# Designing a minibinder for the ribonuclease P protein component

The target is the ribonuclease P protein component from the Bacteroidota/Chlorobiota group.

Target sequence: MQEKTRYRLTKQMILRGRTNFQRLFDEGHGFRSRNLVLRYRVADANAPSKAIVAFLVPKKHGRAVDRNRVRRLMREAWRLEYPNIAARLPDKGLLHIGMIWSGKPENIETPALQEVQSDLHNGIDRLLSRASSSEPD

Starting minibinder: SEEEFVEAALKYLDKALKKLKKGDITTDEIFEASSEISSAIEQAESEEHREELRKALRKFSAAAVDYMDTDDDE

Modelled complex:
């Protein structure tokens, strides 16, 4: 039985490093939704099962305050969804995941958290379906 | 021919790279360009062509990362 517990986002769960971000774009697979592009790659198929995430916002999106707001929104959506993600990860493998804001640059209005969480949920479902049923890309 | 399709893919990616560097590109367009080149890599039979496409994609991806605010930008 699954308990509804607020999950904390730790430093160890955050993907960092320019090379890692670049690999999300050139080695990863993506799923597009209304507010997000989700990119993923298997960073180490032999590592213990884990998912770590980057939050990426185009520099053209508003001003710094606007970008920080959407990044915080993405963090909150990830935090709320993570128990579902963690329960469904493959038995082995380190996944790198990028949440990339795809809202139009001129539209600085922030969507509801539930919309972003729904976009993430659907993208993760597609990601995990692909990861569990396909050969490595 | 494979040579023609690889040349077309590289030309398309170069155009996307120019748009990216001018700031005239959206996240959707960045994703679309990456996906098109990844598809071209999968279709190519020659390892030389695959590596040529990968090299171009790495250059594009490096530029795309520069276009993003990240947690590392503190």
């Amino acid at each position: 039985m699954q308990e509804k517990t607020r999950y904390r986002l730790t430093k160890q769960m955050i993907l960092r490093g320019r090379t890692n971000f670049q690999r999300l774009f050139d080695e990863g697979h993506g799923f597009r939704s209304r507010n997000l592009v989700l990119r993923y790659r298997v960073a180490d198929a032999n590592a213990p099962s884990k998912a770590i995430v980057a939050f990426l916002v185009p520099k053209k999106h508003g001003r710094a305050v606007d970008r920080n707001r959407v990044r915080r929104l993405m963090r909150e959506a990830w935090r709320l969804e993570y128990p579902n993600i963690a329960a469904r990860l493959p038995d082995k493998g380190l996944l790198h995941i990028g949440m990339i804001w795809s809202g139009k640059p001129e539209n600085i209005e922030t969507p509801a958290l539930q919309e972003v969480q729904s976009d993430l949920h659907n993208g993760i479902d597609r990601l995990l379906s692909r990861a569990s049923s396909s050969e490595p890309d | 021919s494979e040579e023609e399709f690889v040349e077309a893919a590289l030309k398309y990616l170069d155009k996307a790279l120019k748009k990216l560097k001018k700031g005239d590109i959206t996240t959707d367009e960045i994703f679309e360009a990456s996906s098109e080149i990844s598809s071209a890599i999968e279709q190519a039979e020659s390892e030389e062509h695959r590596e040529e496409l990968r090299k171009a994609l790495r250059k594009f991806s490096a530029a795309a990362v520069d276009y993003m605010d990240t947690d590392d930008d503190e």

All structures and binding effects described here are computed, not measured.

## L57A/V65N

Q: The starting design is the first template, the running best against which a variant is compared. What does L57A/V65N in its helix 3 do?

A: The variant is a far poorer predicted binder and is discarded. In the template, L57 rests against target D26, and V65 against target F21, Q22 and F25. The variant cannot be placed reliably, so its contacts are unknown. Losing hydrophobic bulk at both sites is a plausible cause.

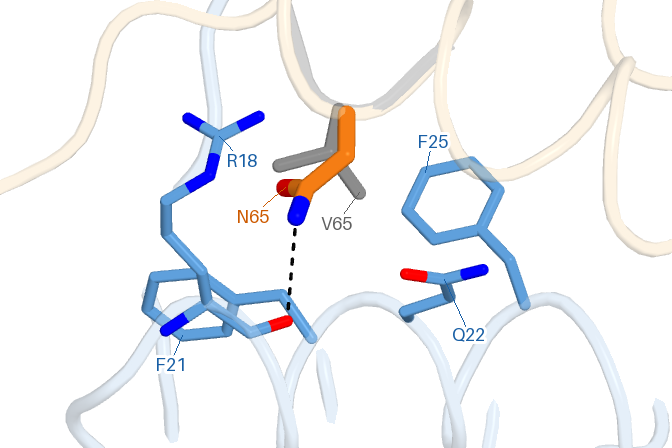
V65N beside target R18, F21, Q22 and F25, with the old side chain gray, the new one orange and target residues blue. Only one of the repeated predictions is pictured each time, with dashes for its possible hydrogen bonds; the discussion ignores those that don't recur across predictions.

## F31W/S61W

Q: How does F31W/S61W, adding tryptophans to helices 2 and 3, fare?

A: It is inferior by the score and is dropped. Binder position 31 keeps target V37 but trades R39 for I100, while position 61 moves from target D26 to F25. Binder T27, D28 and L57 also lose contacts, suggesting that the large rings shift the helices.

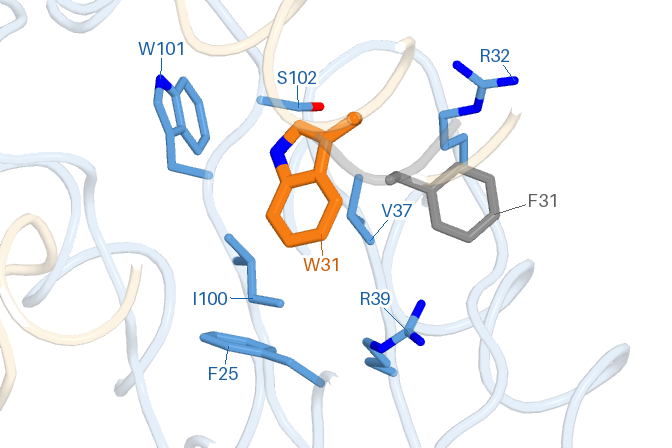
F31W with target F25, R32, V37, R39 and I100.

## E32D/E42R

Q: What comes of E32D/E42R, both in helix 2?

A: This is a better predicted binder and becomes the template. Neither glutamate engaged the target consistently. The shorter D32 forms a salt bridge with target R32, and binder T27 and F31 gain packing. Binder R42 finds no lasting partner, so the bridge is the likelier explanation, though it is not tested alone.

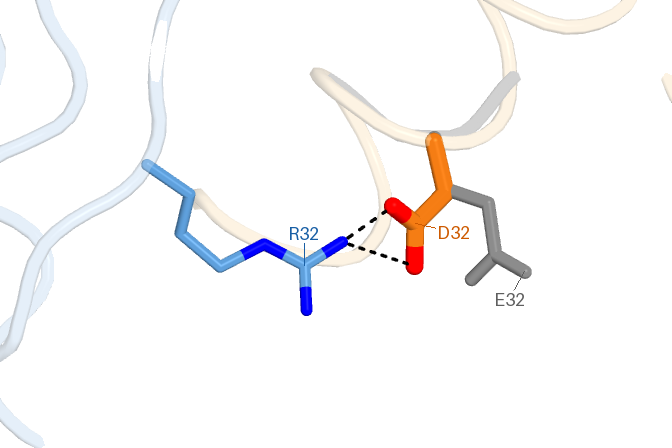
E32D with target R32.

## D32E/T70K

Q: And D32E/T70K, in helix 2 and the C-terminal loop?

A: A weaker binder is expected, so the template stays. Restoring glutamate loses the bridge to target R32, suggesting that length matters as well as charge. Binder T70 lay against target F21 and L56, whereas K70 only hydrogen-bonds through its backbone to target R71. Lysine may also be unwelcome among the target's arginines.

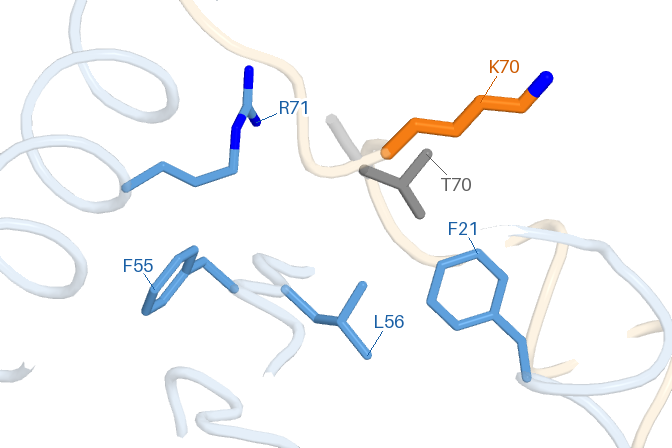
T70K with target F21, F55, L56 and R71.

## D28Y/T70S

Q: What does D28Y/T70S do in helix 2 and the loop?

A: The score is essentially unchanged, and the pair is not kept. Binder Y28 gives up a salt bridge to target R32 but stays against it, reaches V37 and S102, and hydrogen-bonds to the backbone of S33 and R34. Binder S70, lacking threonine's methyl, keeps target F21 but loses L56. Gains and losses may cancel.

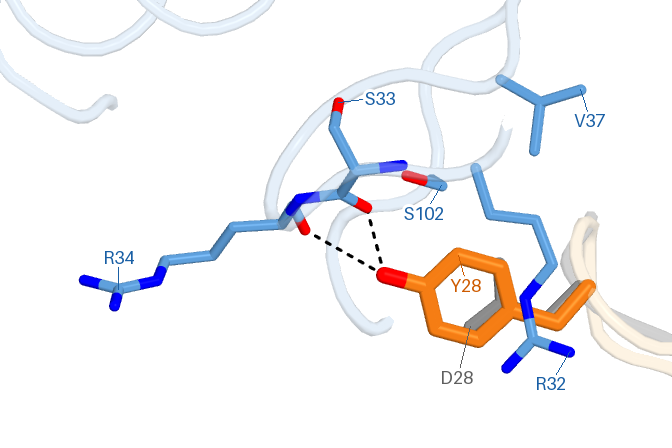
D28Y with target R32, S33, R34, V37 and S102.

## S34A/Y67F

Q: What if S34A/Y67F removes hydroxyls from helices 2 and 3?

A: The variant is a poorer predicted binder and is set aside. Binder S34 only grazed target F25 and R39, and A34 grazes just F25. Binder F67 retains target P58 and the backbone bond to K59, and adds K60. These small differences do not explain the decline.

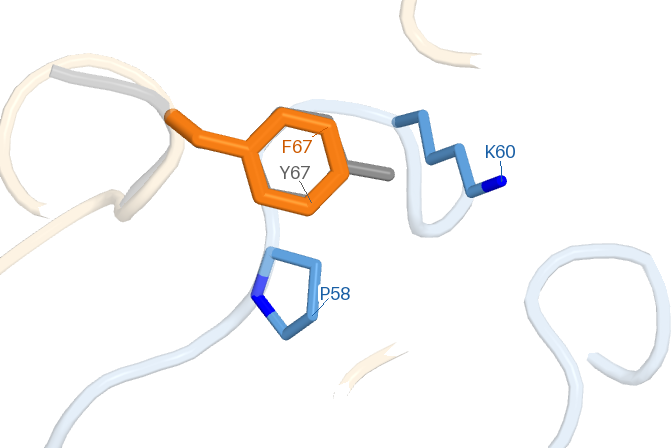
Y67F with target P58 and K60.

## D66W/D71Q

Q: How does D66W/D71Q, at the end of helix 3 and in the loop, compare?

A: It is expected to be a weaker binder, and neither substitution is kept. Binder D66 loses its salt bridge to target R18, and D71 its bridges to target R71 and R75. The new Q71 touches target I14 and A54 and hydrogen-bonds to the backbone of L15, V53 and F55. That apparently cannot replace charge pairing on such a basic surface.

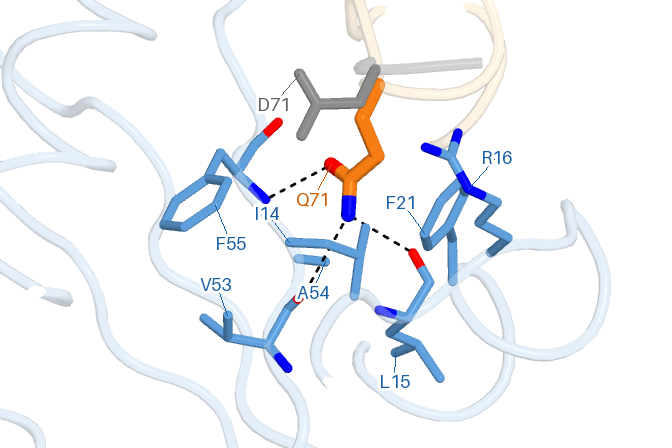
D71Q with target I14, L15, V53, A54 and F55.

## G23P/T27S

Q: What follows from G23P/T27S, in helix 2 and the loop before it?

A: The result is inferior by the score, and the template stands. Binder G23 made a backbone hydrogen bond to target K60, which the rigid P23 merely brushes. Binder S27 keeps target S102 and the bond to W101's backbone, but loses threonine's packing against V37, I100 and W101. Either loss could matter.

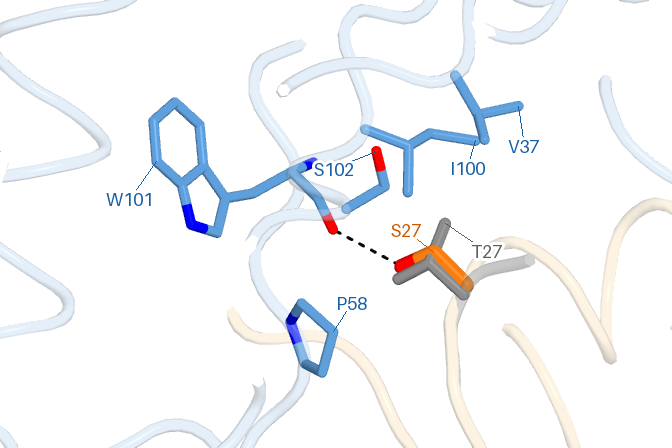
T27S with target V37, I100, W101 and S102.

## D28Y/F31N

Q: What happens with D28Y/F31N, both in helix 2?

A: This variant is a far better predicted binder and is the new template. Binder Y28 repeats its earlier contacts. Binder F31 lay across target G30, F31, R32 and V37, whereas the smaller N31 keeps V37 and hydrogen-bonds to R39. Binder S34 now bonds to target F25's backbone, and binder S35 to target R39, so the helix may sit more snugly. D28Y gave no net gain alongside T70S, which hints at F31N or the combination without isolating either.

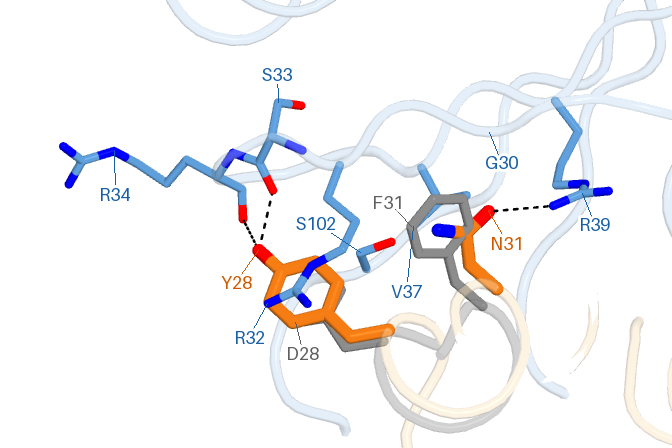
D28Y/F31N with target G30, R32, S33, R34, V37, R39 and S102.

## Y67K/D72N

Q: What is the effect of Y67K/D72N, in helix 3 and the loop?

A: Predicted binding is about the same, so the template is retained. Binder K67 loses tyrosine's contact with target P58 and K60 but preserves the backbone bond to K59. Binder D72 touched target R16 and F21 and bonded to G17's backbone, while N72 only skims the surface. Neither original side chain appears essential.

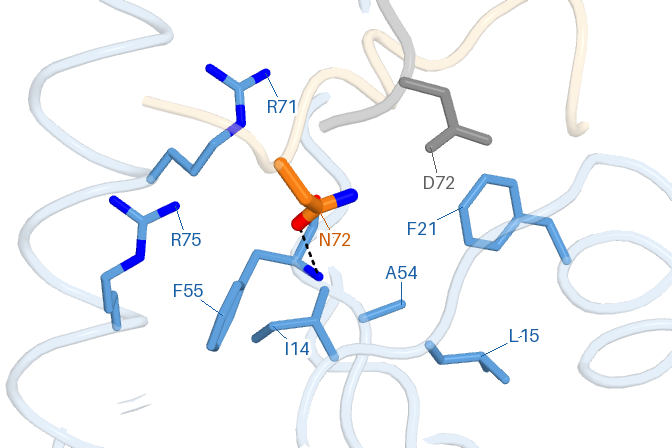
D72N with target I14, F55, R71 and R75, the old binder overlaid on the new pose.

## S61N/Y67D

Q: How about S61N/Y67D in helix 3?

A: The two designs score about equally, and the pair is not adopted. Binder S61 touched target Q22 and D26 and bonded to D26's backbone. N61 instead leans on target F25 while still hydrogen-bonding to D26. Binder D67 loses the ring contacts but keeps the bond to target K59, which needs only backbone atoms.

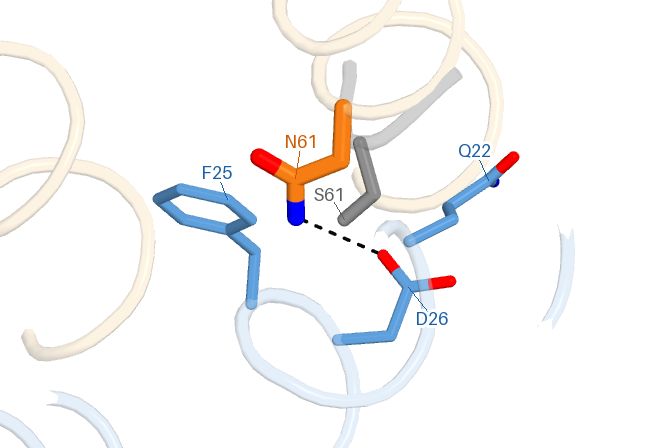
S61N with target Q22, F25 and D26.

## S35N/R58K

Q: Where does S35N/R58K, in helices 2 and 3, lead?

A: It is expected to be a stronger binder and takes over as template. Binder N35 keeps serine's hydrogen bond to target R39, and its longer amide side chain also touches H29 and bonds to G30's backbone. Binder R58 hardly reached target Q22 and D26, whereas K58 lies against D26 in a salt bridge. Both may contribute.

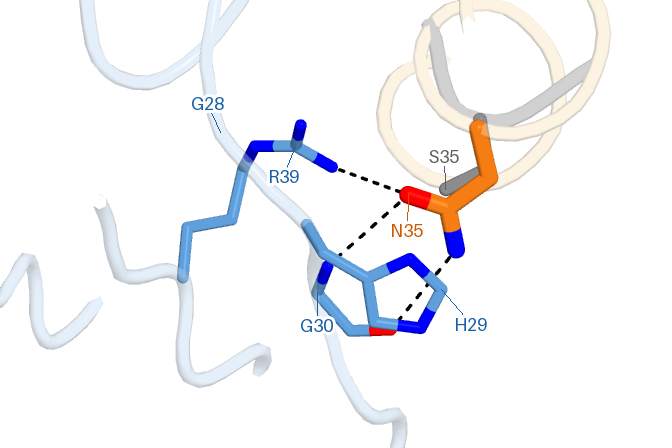
S35N with target H29, G30 and R39.

## N35W/D69W

Q: What do the tryptophans of N35W/D69W do in helix 2 and the loop?

A: They give a poorer predicted binder and are not kept. Binder W35 holds none of asparagine's contacts. Binder W69 keeps the backbone bond to target V57 and lies against R67 and R71, but cannot form aspartate's salt bridges with them. The bridge from binder K58 also disappears. Bulk seems a poor exchange for these polar pairings.

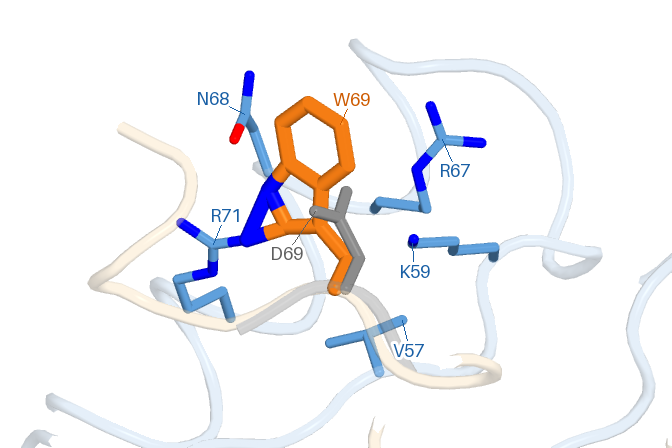
D69W with target V57, R67 and R71.

## A62F/M68L

Q: How does A62F/M68L, in helix 3 and the loop, turn out?

A: It is about level by the score, so the template stays. Binder F62 keeps its backbone bond to target R18 and adds packing against R18 and Q22. Binder L68 retains target L56 and P58 while exchanging I100 for F25, suggesting that this greasy patch accepts either side chain.

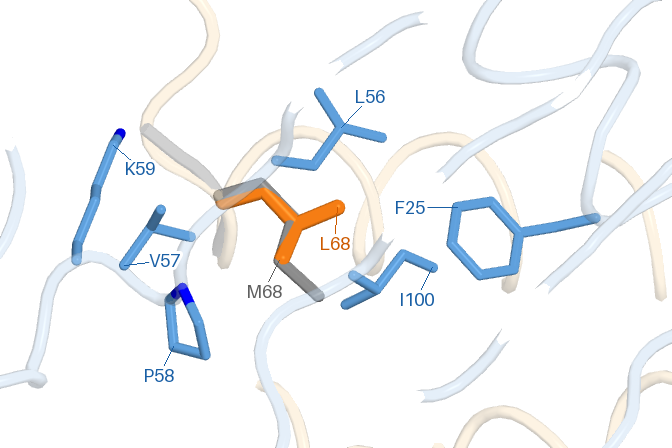
M68L with target F25, L56, P58 and I100.

## R42Y/Y67E

Q: What does R42Y/Y67E change in helices 2 and 3?

A: The variant is a comparable predicted binder and is not carried forward. In this template, binder R42 pairs with target D137 but sits near the like-charged R130, so losing both with tyrosine may balance out. Binder E67 gives up target P58 and again preserves the backbone bond to K59.

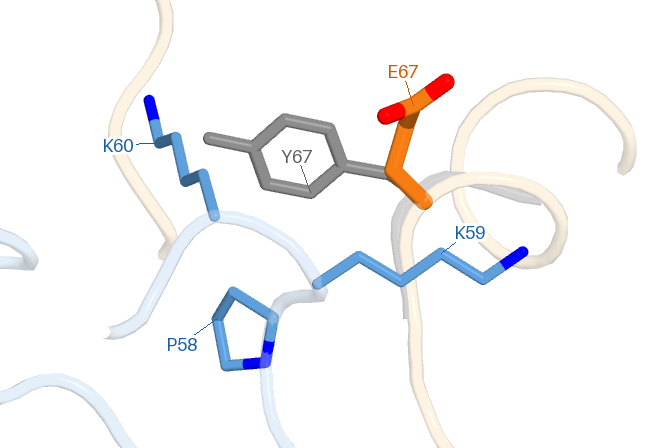
Y67E with target P58, K59 and K60.

## Y28W/T70D

Q: What results from Y28W/T70D in helix 2 and the loop?

A: Binding is expected to be similar, and the template is unchanged. Binder W28 keeps target R32 and the bond to S33's backbone, but loses V37, S102 and the bond to R34. Binder D70 keeps target F21 without L56. New contacts from binder T27 and K58 may compensate.

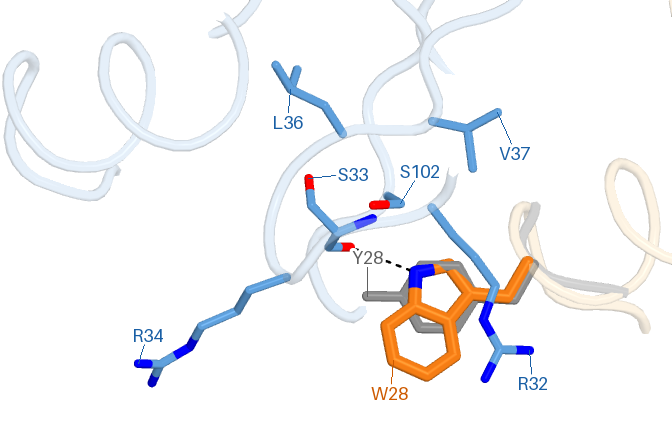
Y28W with target R32, S33, R34, V37 and S102.

## The resulting design

The best design carries D28Y/F31N/E32D/S35N/E42R/R58K. It is a far better predicted binder than the start, with a confidently modelled interface.

Its sequence: SEEEFVEAALKYLDKALKKLKKGDITTYEINDASNEISSAIRQAESEEHREELRKALKKFSAAAVDYMDTDDDE

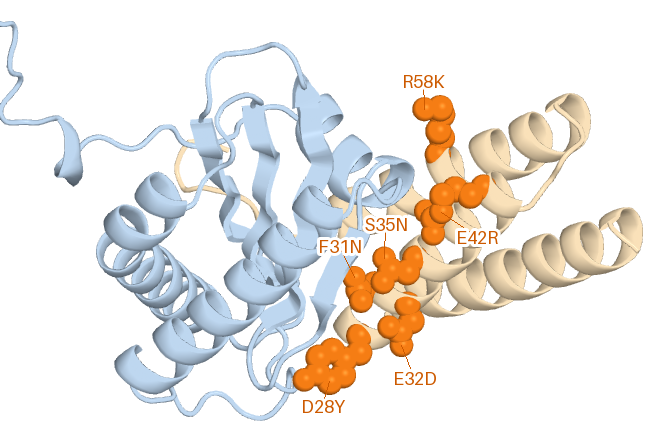
The whole final complex, with the target pale blue, the binder pale orange and side chains that differ from the start as orange spheres.

## What the predictions favor

All substitutions were tested in pairs, so single-position preferences are inferences.

Along the target's strands, the predictions favor binder T27 against I100 and S102, an aromatic at binder position 28 against R32, and a short acid at binder position 32 to pair with it. Asparagines at binder positions 31 and 35 suit target R39.

Against the target helix bearing F21, F25 and D26, they favor hydrophobic binder L57 and V65, a small polar residue at 61, and K58 to pair with target D26. Binder position 68 takes methionine or leucine against target L56 and P58. Acids at binder positions 66 and 69, and probably 71, complement the target's arginines. Binder position 67 seems to contribute mainly through its backbone and accepts either charge.

The predictions argue against the tryptophans tried at binder positions 31, 35, 61, 66 and 69, and against lysine at 70. They also disfavor trimming L57 and V65 together, and the pairs G23P/T27S and S34A/Y67F.